Student: The target is an AlpA family phage regulatory protein from Acinetobacter. Its site is mostly helical, mixing hydrophobic and charged side chains.

The target sequence is: MRRDRMLIKIKDVCRILKTSRNTIYNLQQRDPTFPKPIKFGDKKQARIFYRENEIKNWVLNLNPSNSDLEGEK

The starting binder, a nanobody, is: EVQLVESGGGVVQPGGSLRLSCAASGFTFSSYFMYWYRQAAGIERELIAAITPSGFAVYVDSVKGRFTISRDNSENTMYLQMNSLRAEDTGLYYCARGGLNLGGGRPPLRGVASWGQGTLVTVSS

Folding the sequences together gives this model.
Amino acid sequence: MRRDRMLIKIKDVCRILKTSRNTIYNLQQRDPTFPKPIKFGDKKQARIFYRENEIKNWVLNLNPSNSDLEGEK
Amino acid sequence: EVQLVESGGGVVQPGGSLRLSCAASGFTFSSYFMYWYRQAAGIERELIAAITPSGFAVYVDSVKGRFTISRDNSENTMYLQMNSLRAEDTGLYYCARGGLNLGGGRPPLRGVASWGQGTLVTVSS
Repeated sequence: MRRDRMLIKIKDVCRILKTSRNTIYNLQQRDPTFPKPIKFGDKKQARIFYRENEIKNWVLNLNPSNSDLEGEK
Repeated sequence: EVQLVESGGGVVQPGGSLRLSCAASGFTFSSYFMYWYRQAAGIERELIAAITPSGFAVYVDSVKGRFTISRDNSENTMYLQMNSLRAEDTGLYYCARGGLNLGGGRPPLRGVASWGQGTLVTVSS
């Protein structure tokens, strides 16, 4: 239960999703389902964190129940 | 052509263990989110576990602590280790290739792009 609230850095999100910071920024801007970051500070260089459980849930919600799934192409 | 082939299903007593494999070909396996689903008779397929390209595993509550998803990108294979099996775990188990990887700055495509044929797991005393 406590581990579900762990904050992780953007570099950890990049490692988990195997992608770049630029892709994470694009997801923030263009995908309303992507978890919102927690910013500490109001400067453009503010550190950005994410809740680990929100990243986990986002991964699961990419492919929800069978009713929303496409077949083999 | 994308192909996913599940194996490792069988008959096991409650409390037993099985290890499922999903052999993948026809795509860059290491770049895709991969998923395990299962389907009991008369019920829609349900997602049970996901694994990211880097090997980060996520589970639904009903299997958490009993099942372990993993992948070996050098072998183009995903695994599901199932422990403490219960009668309600009986069903066809499918691996699925998820949406496109996150490379190139594009948002991911959602949904499952490809399915395997399934492997049957039967848990009975």

How should I read the results?

Tutor: Both the structures and the binding outcomes are computed, not measured. Each variant is compared with the template, the best design so far. Numbering runs sequentially along each chain, without an antibody scheme, and every replacement is in the binder.

Student: What does p.Val58Ala do in CDR2?

Tutor: It ranks about the same, so the template stays. Alanine trims the side chain, but neither design has a reliable placement on the target, so contacts cannot explain the result.

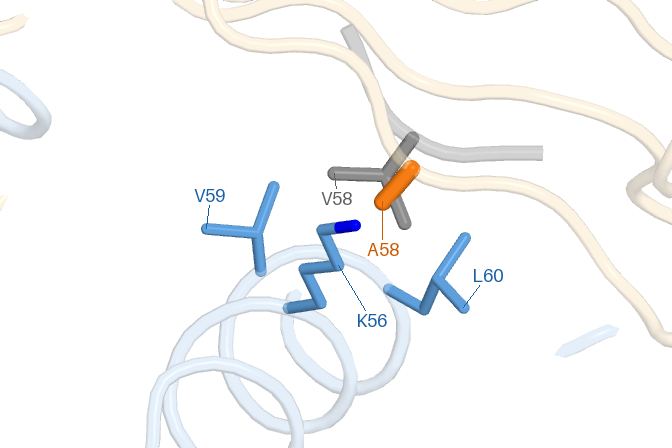
The p.Val58Ala replacement, old side chain gray and new orange, with target Lys56, Val59 and Leu60 in blue. In every panel, a dashed line is a polar contact in that particular model; some don't hold up in repeat predictions, and the text doesn't count them.

Student: And p.Pro53Asp/p.Ser54Leu/p.Gly105Thr, across CDR2 and CDR3?

Tutor: This is a poorer predicted binder. Replacing proline and glycine may change loop shape, but the binding geometry remains uncertain and no replacement can be singled out.

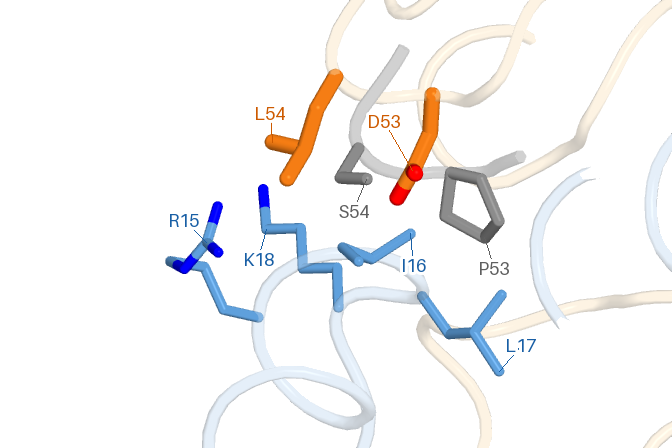
The p.Pro53Asp/p.Ser54Leu replacements with target Arg15, Ile16, Leu17 and Lys18.

Student: What about p.Arg106Tyr in CDR3?

Tutor: It is predicted to be harmless, without a gain, and is not kept. Trading a positive charge for an aromatic ring leaves the placement unresolved.

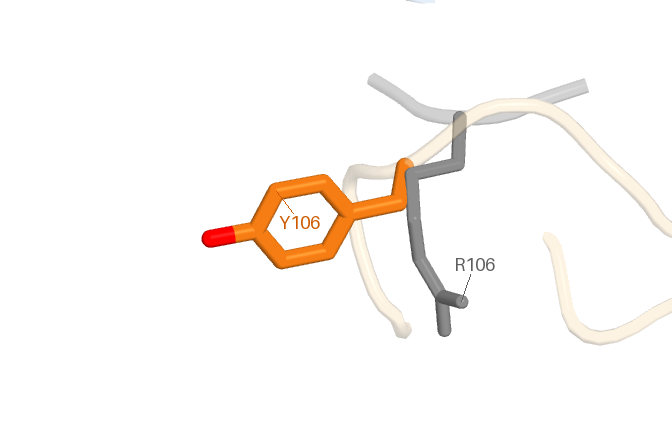
The p.Arg106Tyr replacement, with no target residue near enough to draw.

Student: How does p.Phe33Trp fare in CDR1?

Tutor: It ranks worse. The larger ring may be harder to accommodate, though there are no trustworthy contacts to confirm that.

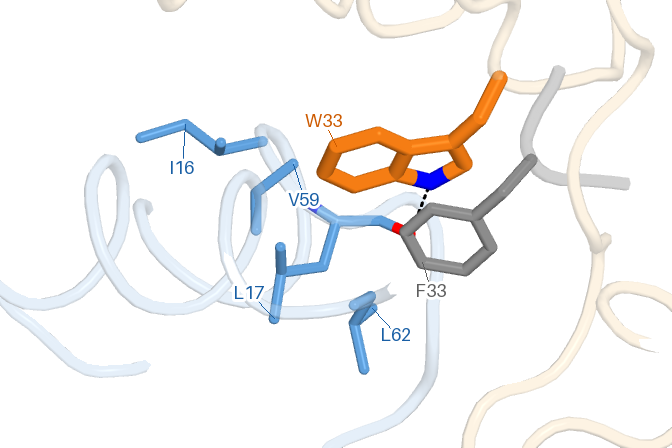
The p.Phe33Trp replacement with target Ile16, Leu17, Val59 and Leu62.

Student: And p.Pro107Val in CDR3?

Tutor: Predicted affinity is about unchanged, and proline stays. Valine frees the backbone from proline's ring, yet the binder still finds no convincing position.

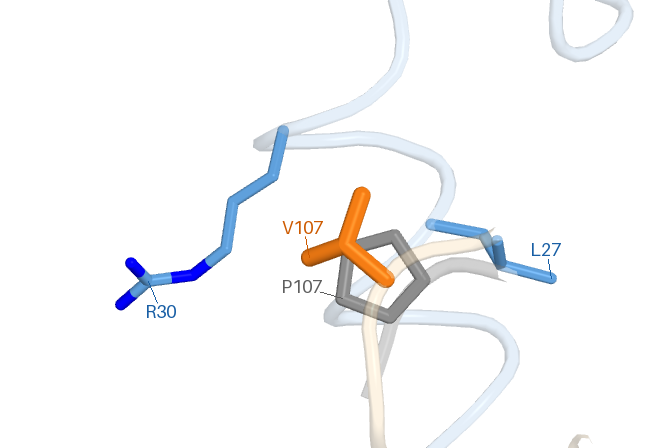
The p.Pro107Val replacement with target Leu27 and Arg30.

Student: What happens with p.Ala50Trp in CDR2?

Tutor: It is predicted to be harmful. An indole could crowd a spot that holds only a methyl group, but the models are too uncertain to say.

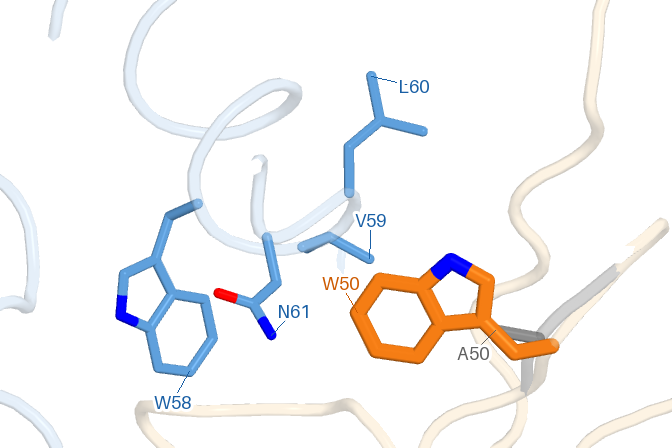
The p.Ala50Trp replacement, the old binder overlaid on the new pose, with target Trp58, Val59, Leu60 and Asn61.

Student: How about p.Tyr35Trp/p.Ser54Tyr/p.Arg110Gln, one in each CDR?

Tutor: The combination ranks worse. It enlarges two side chains and removes a charge, and without a dependable complex the cause stays open.

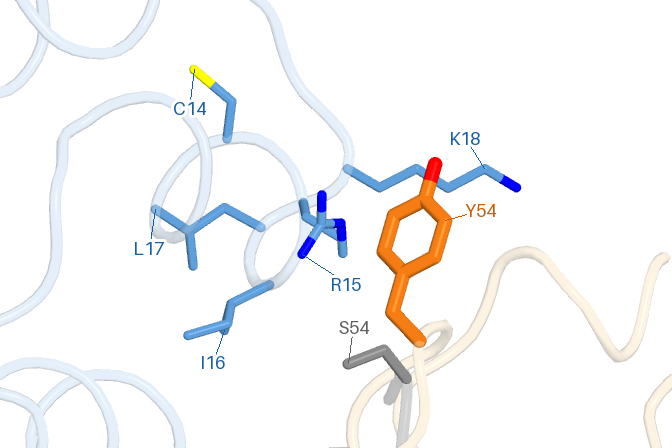
The p.Ser54Tyr replacement with target Arg15, Ile16, Leu17 and Lys18.

Student: And p.Arg106Tyr/p.Leu109Ile/p.Val112Lys, all in CDR3?

Tutor: This is a better predicted binder and becomes the template. The complex now has a credible arrangement, in which Tyr106 rests against target Asn26 and hydrogen-bonds to target Arg30. Ile109 and Lys112 make no consistent target contact. Since the tyrosine alone brings no gain, one or both of them probably contribute, perhaps by shaping the loop.

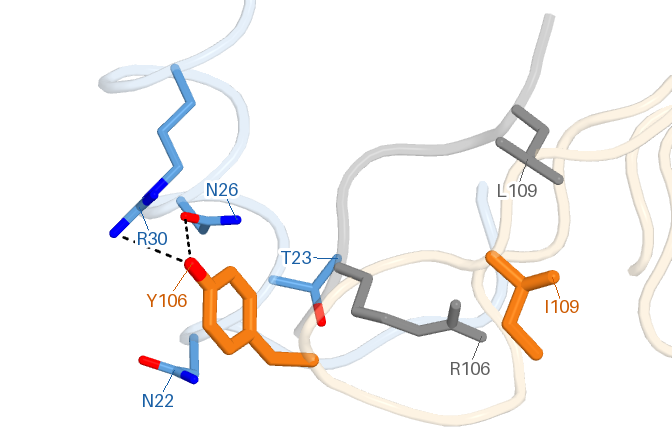
The p.Arg106Tyr/p.Leu109Ile replacements with target Asn22, Thr23, Asn26 and Arg30.

Student: What does p.Gly98Trp/p.Tyr106Ser/p.Ala113Ile do to that loop?

Tutor: It is predicted to destabilize the complex. In the template, Gly98 grazes target Pro64 and Ala113 sits against it, while Tyr106 engages target Asn26 and Arg30. The variant loses its clear placement. Crowding at the proline, loss of the tyrosine ring, or both could be responsible.

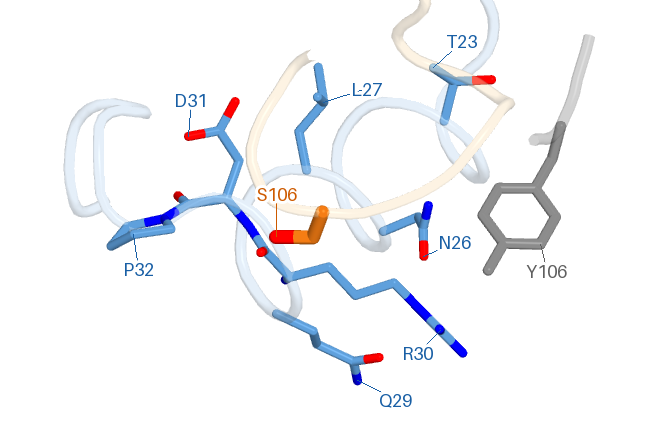
The p.Tyr106Ser replacement, the variant overlaid on the earlier pose, with target Asn26, Leu27 and Arg30.

Student: And p.Thr52Leu in CDR2?

Tutor: That is expected to reduce affinity. Thr52 hydrogen-bonds to the backbone of target Ile16 and nestles against target Ile16 and Val59. Leucine is larger and has no hydroxyl, which may explain why the binder's position becomes uncertain.

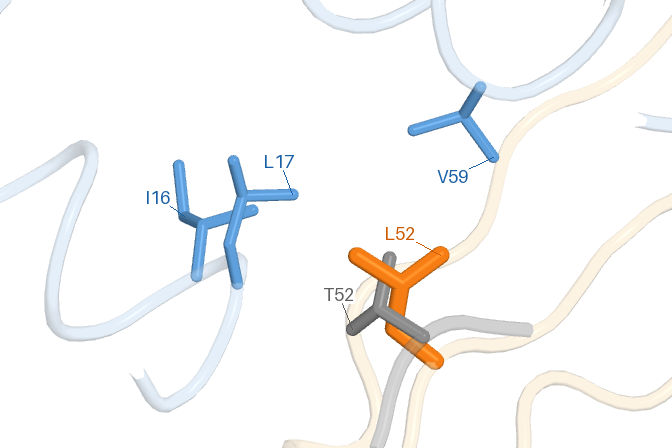
The p.Thr52Leu replacement with target Ile16, Leu17 and Val59.

Student: What of p.Leu102Phe in CDR3?

Tutor: It ranks worse. Leu102 lies against target Leu17 and Thr19, and its backbone hydrogen-bonds to that threonine. With phenylalanine no reliable complex emerges. Both side chains are hydrophobic, so shape seems to matter here.

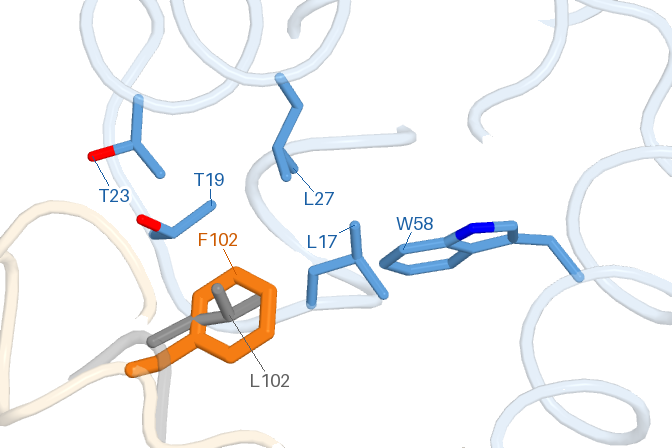
The p.Leu102Phe replacement with target Leu17, Thr19 and Trp58.

Student: How does p.Phe56Asn do in CDR2?

Tutor: It gives a poorer predicted binder. Phe56 covers target Ile16, Glu52 and Lys56, whereas the asparagine variant cannot be placed with confidence. Even charged residues offer hydrocarbon stems for packing, and a small polar amide probably covers them badly.

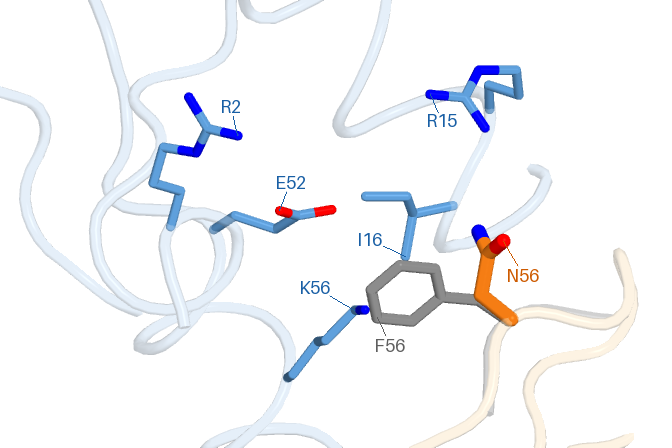
The p.Phe56Asn replacement with target Ile16, Glu52 and Lys56.

Student: And p.Phe56Trp?

Tutor: It is expected to enhance affinity and joins the template. Tryptophan keeps the contacts with target Ile16, Glu52 and Lys56 and also reaches target Ile55, suggesting that its broader ring fills the patch more fully.

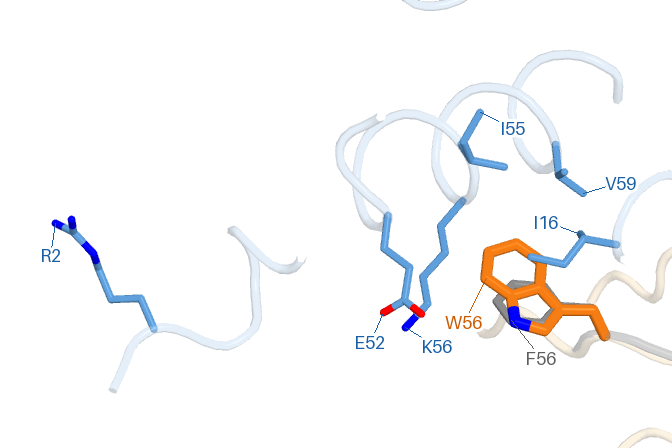
The p.Phe56Trp replacement with target Ile16, Glu52, Ile55 and Lys56.

Student: What about p.Gly103Ser in CDR3?

Tutor: It is predicted to be helpful and is carried forward. Glycine and serine both only brush target Lys18, so the contacts do not explain the gain. Serine might restrain the loop.

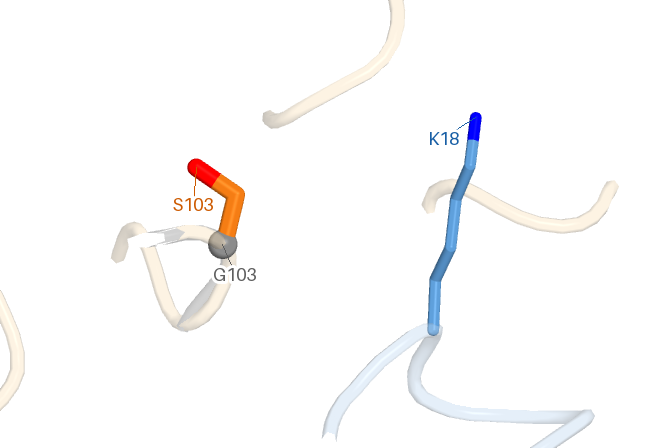
The p.Gly103Ser replacement with target Lys18.

Student: What does the reversal p.Trp56Phe do now?

Tutor: It ranks about the same, and the template keeps tryptophan. The contact with target Ile55 disappears, as does the packing of binder Tyr37 against target Asn63 and binder Ser54 against target Ile16. With Ser103 present those contacts appear dispensable, so tryptophan's advantage is uncertain or depends on context.

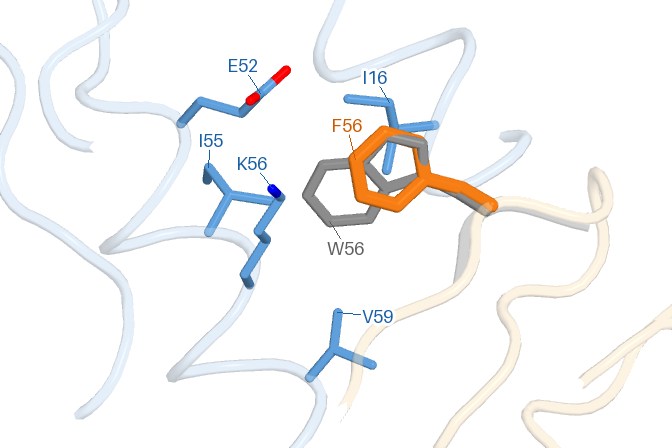
The p.Trp56Phe replacement with target Ile16, Glu52, Ile55 and Lys56.

Student: And p.Tyr35Trp/p.Ser54Arg/p.Arg97Glu, spanning the CDRs?

Tutor: This is a far poorer predicted binder. Trp35 keeps tyrosine's contacts with target Asn63 and Pro64 and adds Leu62, but loses the hydrogen bond to the target's Val59 backbone. Ser54 hydrogen-bonds to the backbone of target Arg15 and Ile16, whereas Arg54 merely skims them and Lys18. Glu97 loses arginine's faint touch on target Pro64.

Other contacts shift too: binder Phe33 leaves target Leu62, while binder Leu102 gains target Trp58. The lost hydrogen bonds are a plausible cause, though no replacement is isolated.

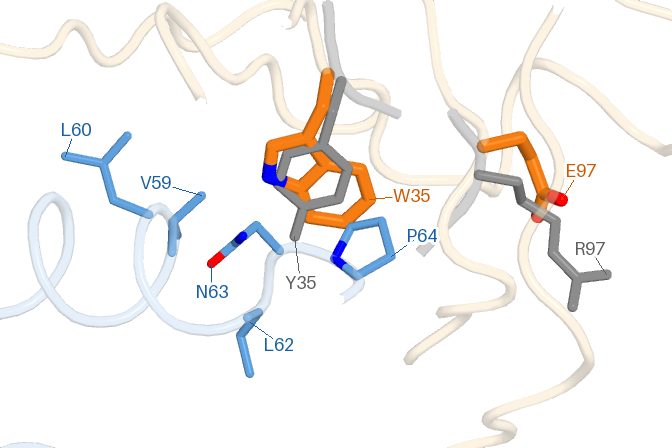
The p.Tyr35Trp/p.Arg97Glu replacements with target Val59, Leu62, Asn63 and Pro64.

Student: How about p.Phe33Trp/p.Trp56Phe/p.Val58Ala, in CDR1 and CDR2?

Tutor: It ranks far worse, and its placement is no longer reliable. In the template, Phe33 lies against target Leu17, Val59 and Leu62, Trp56 reaches target Ile55, and Val58 meets target Lys56, Val59 and Leu60. Of these replacements, only p.Phe33Trp ranks worse alone, making it the main suspect. That comparison uses the starting design, however, and the two smaller side chains may add to the loss.

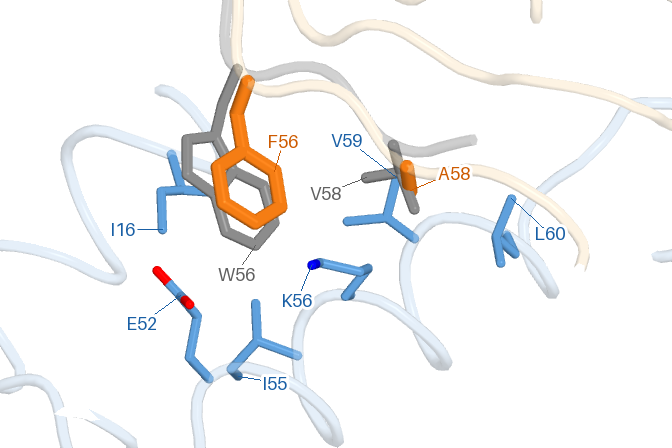
The p.Trp56Phe/p.Val58Ala replacements with target Ile55, Lys56, Val59 and Leu60.

Student: And p.Trp56Phe/p.Val58Ala/p.Tyr106Phe, in CDR2 and CDR3?

Tutor: Together they are predicted to destabilize the complex. Phe56 loses target Ile55, Ala58 loses target Val59, and Phe106 loses target Leu27 while keeping Asn26 and Arg30. Binder Tyr37 also stops packing against target Ser65, and binder Leu100 against target Trp58. Small packing losses may accumulate, or the tyrosine hydroxyl may matter in itself.

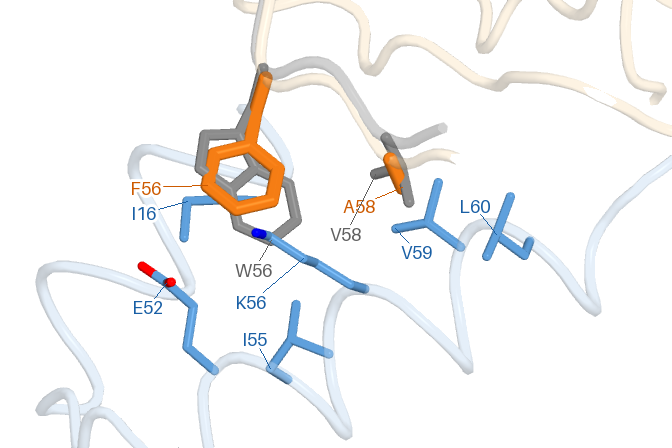
The p.Trp56Phe/p.Val58Ala replacements with target Ile16, Ile55, Val59 and Leu60.

Student: Which design is best overall?

Tutor: The one carrying p.Phe56Trp/p.Gly103Ser/p.Arg106Tyr/p.Leu109Ile/p.Val112Lys. It is a far better predicted binder than the start, with moderate confidence in its modeled interface.

Its sequence is: EVQLVESGGGVVQPGGSLRLSCAASGFTFSSYFMYWYRQAAGIERELIAAITPSGWAVYVDSVKGRFTISRDNSENTMYLQMNSLRAEDTGLYYCARGGLNLSGGYPPIRGKASWGQGTLVTVSS

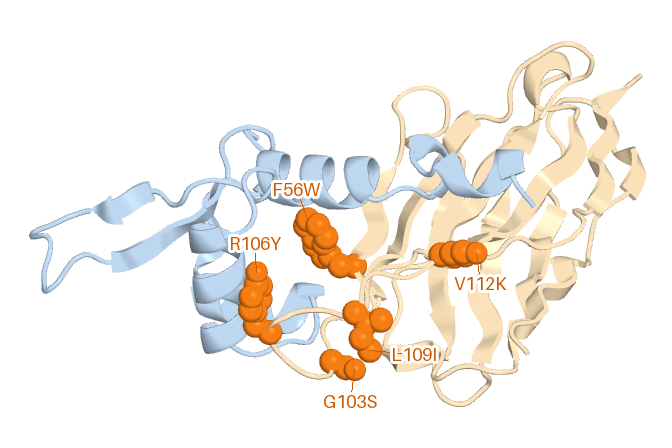
The final complex, target pale blue and binder pale orange, with side chains that differ from the start as orange spheres.

Student: What does this target want from a binder?

Tutor: The predictions favor closely fitted hydrophobic side chains: binder Phe33, Val58, Leu100 and Leu102 over target Leu17, Trp58, Val59, Leu60 and Leu62, plus tryptophan or phenylalanine at binder position 56. They also favor hydroxyl-bearing Tyr35, Thr52 and Ser54, which hydrogen-bond to the target's backbone.

In CDR3, they favor Tyr106 against target Asn26, Leu27 and Arg30, accompanied by Ser103, Ile109 and Lys112, although that lysine lies near the like-charged target Lys73. Binder Arg110 forms a salt bridge with target Asp31, and framework Tyr37, Leu47 and Trp115 cover the area around target Asn63 and Pro64, though none is varied alone.

The predictions argue against larger rings at binder positions 33 and 102, tryptophan at 50, leucine at 52 and asparagine at 56. On the weaker evidence of combined replacements, they also discourage added bulk at 35, 54, 98 and 113, and trimming several packing side chains at once.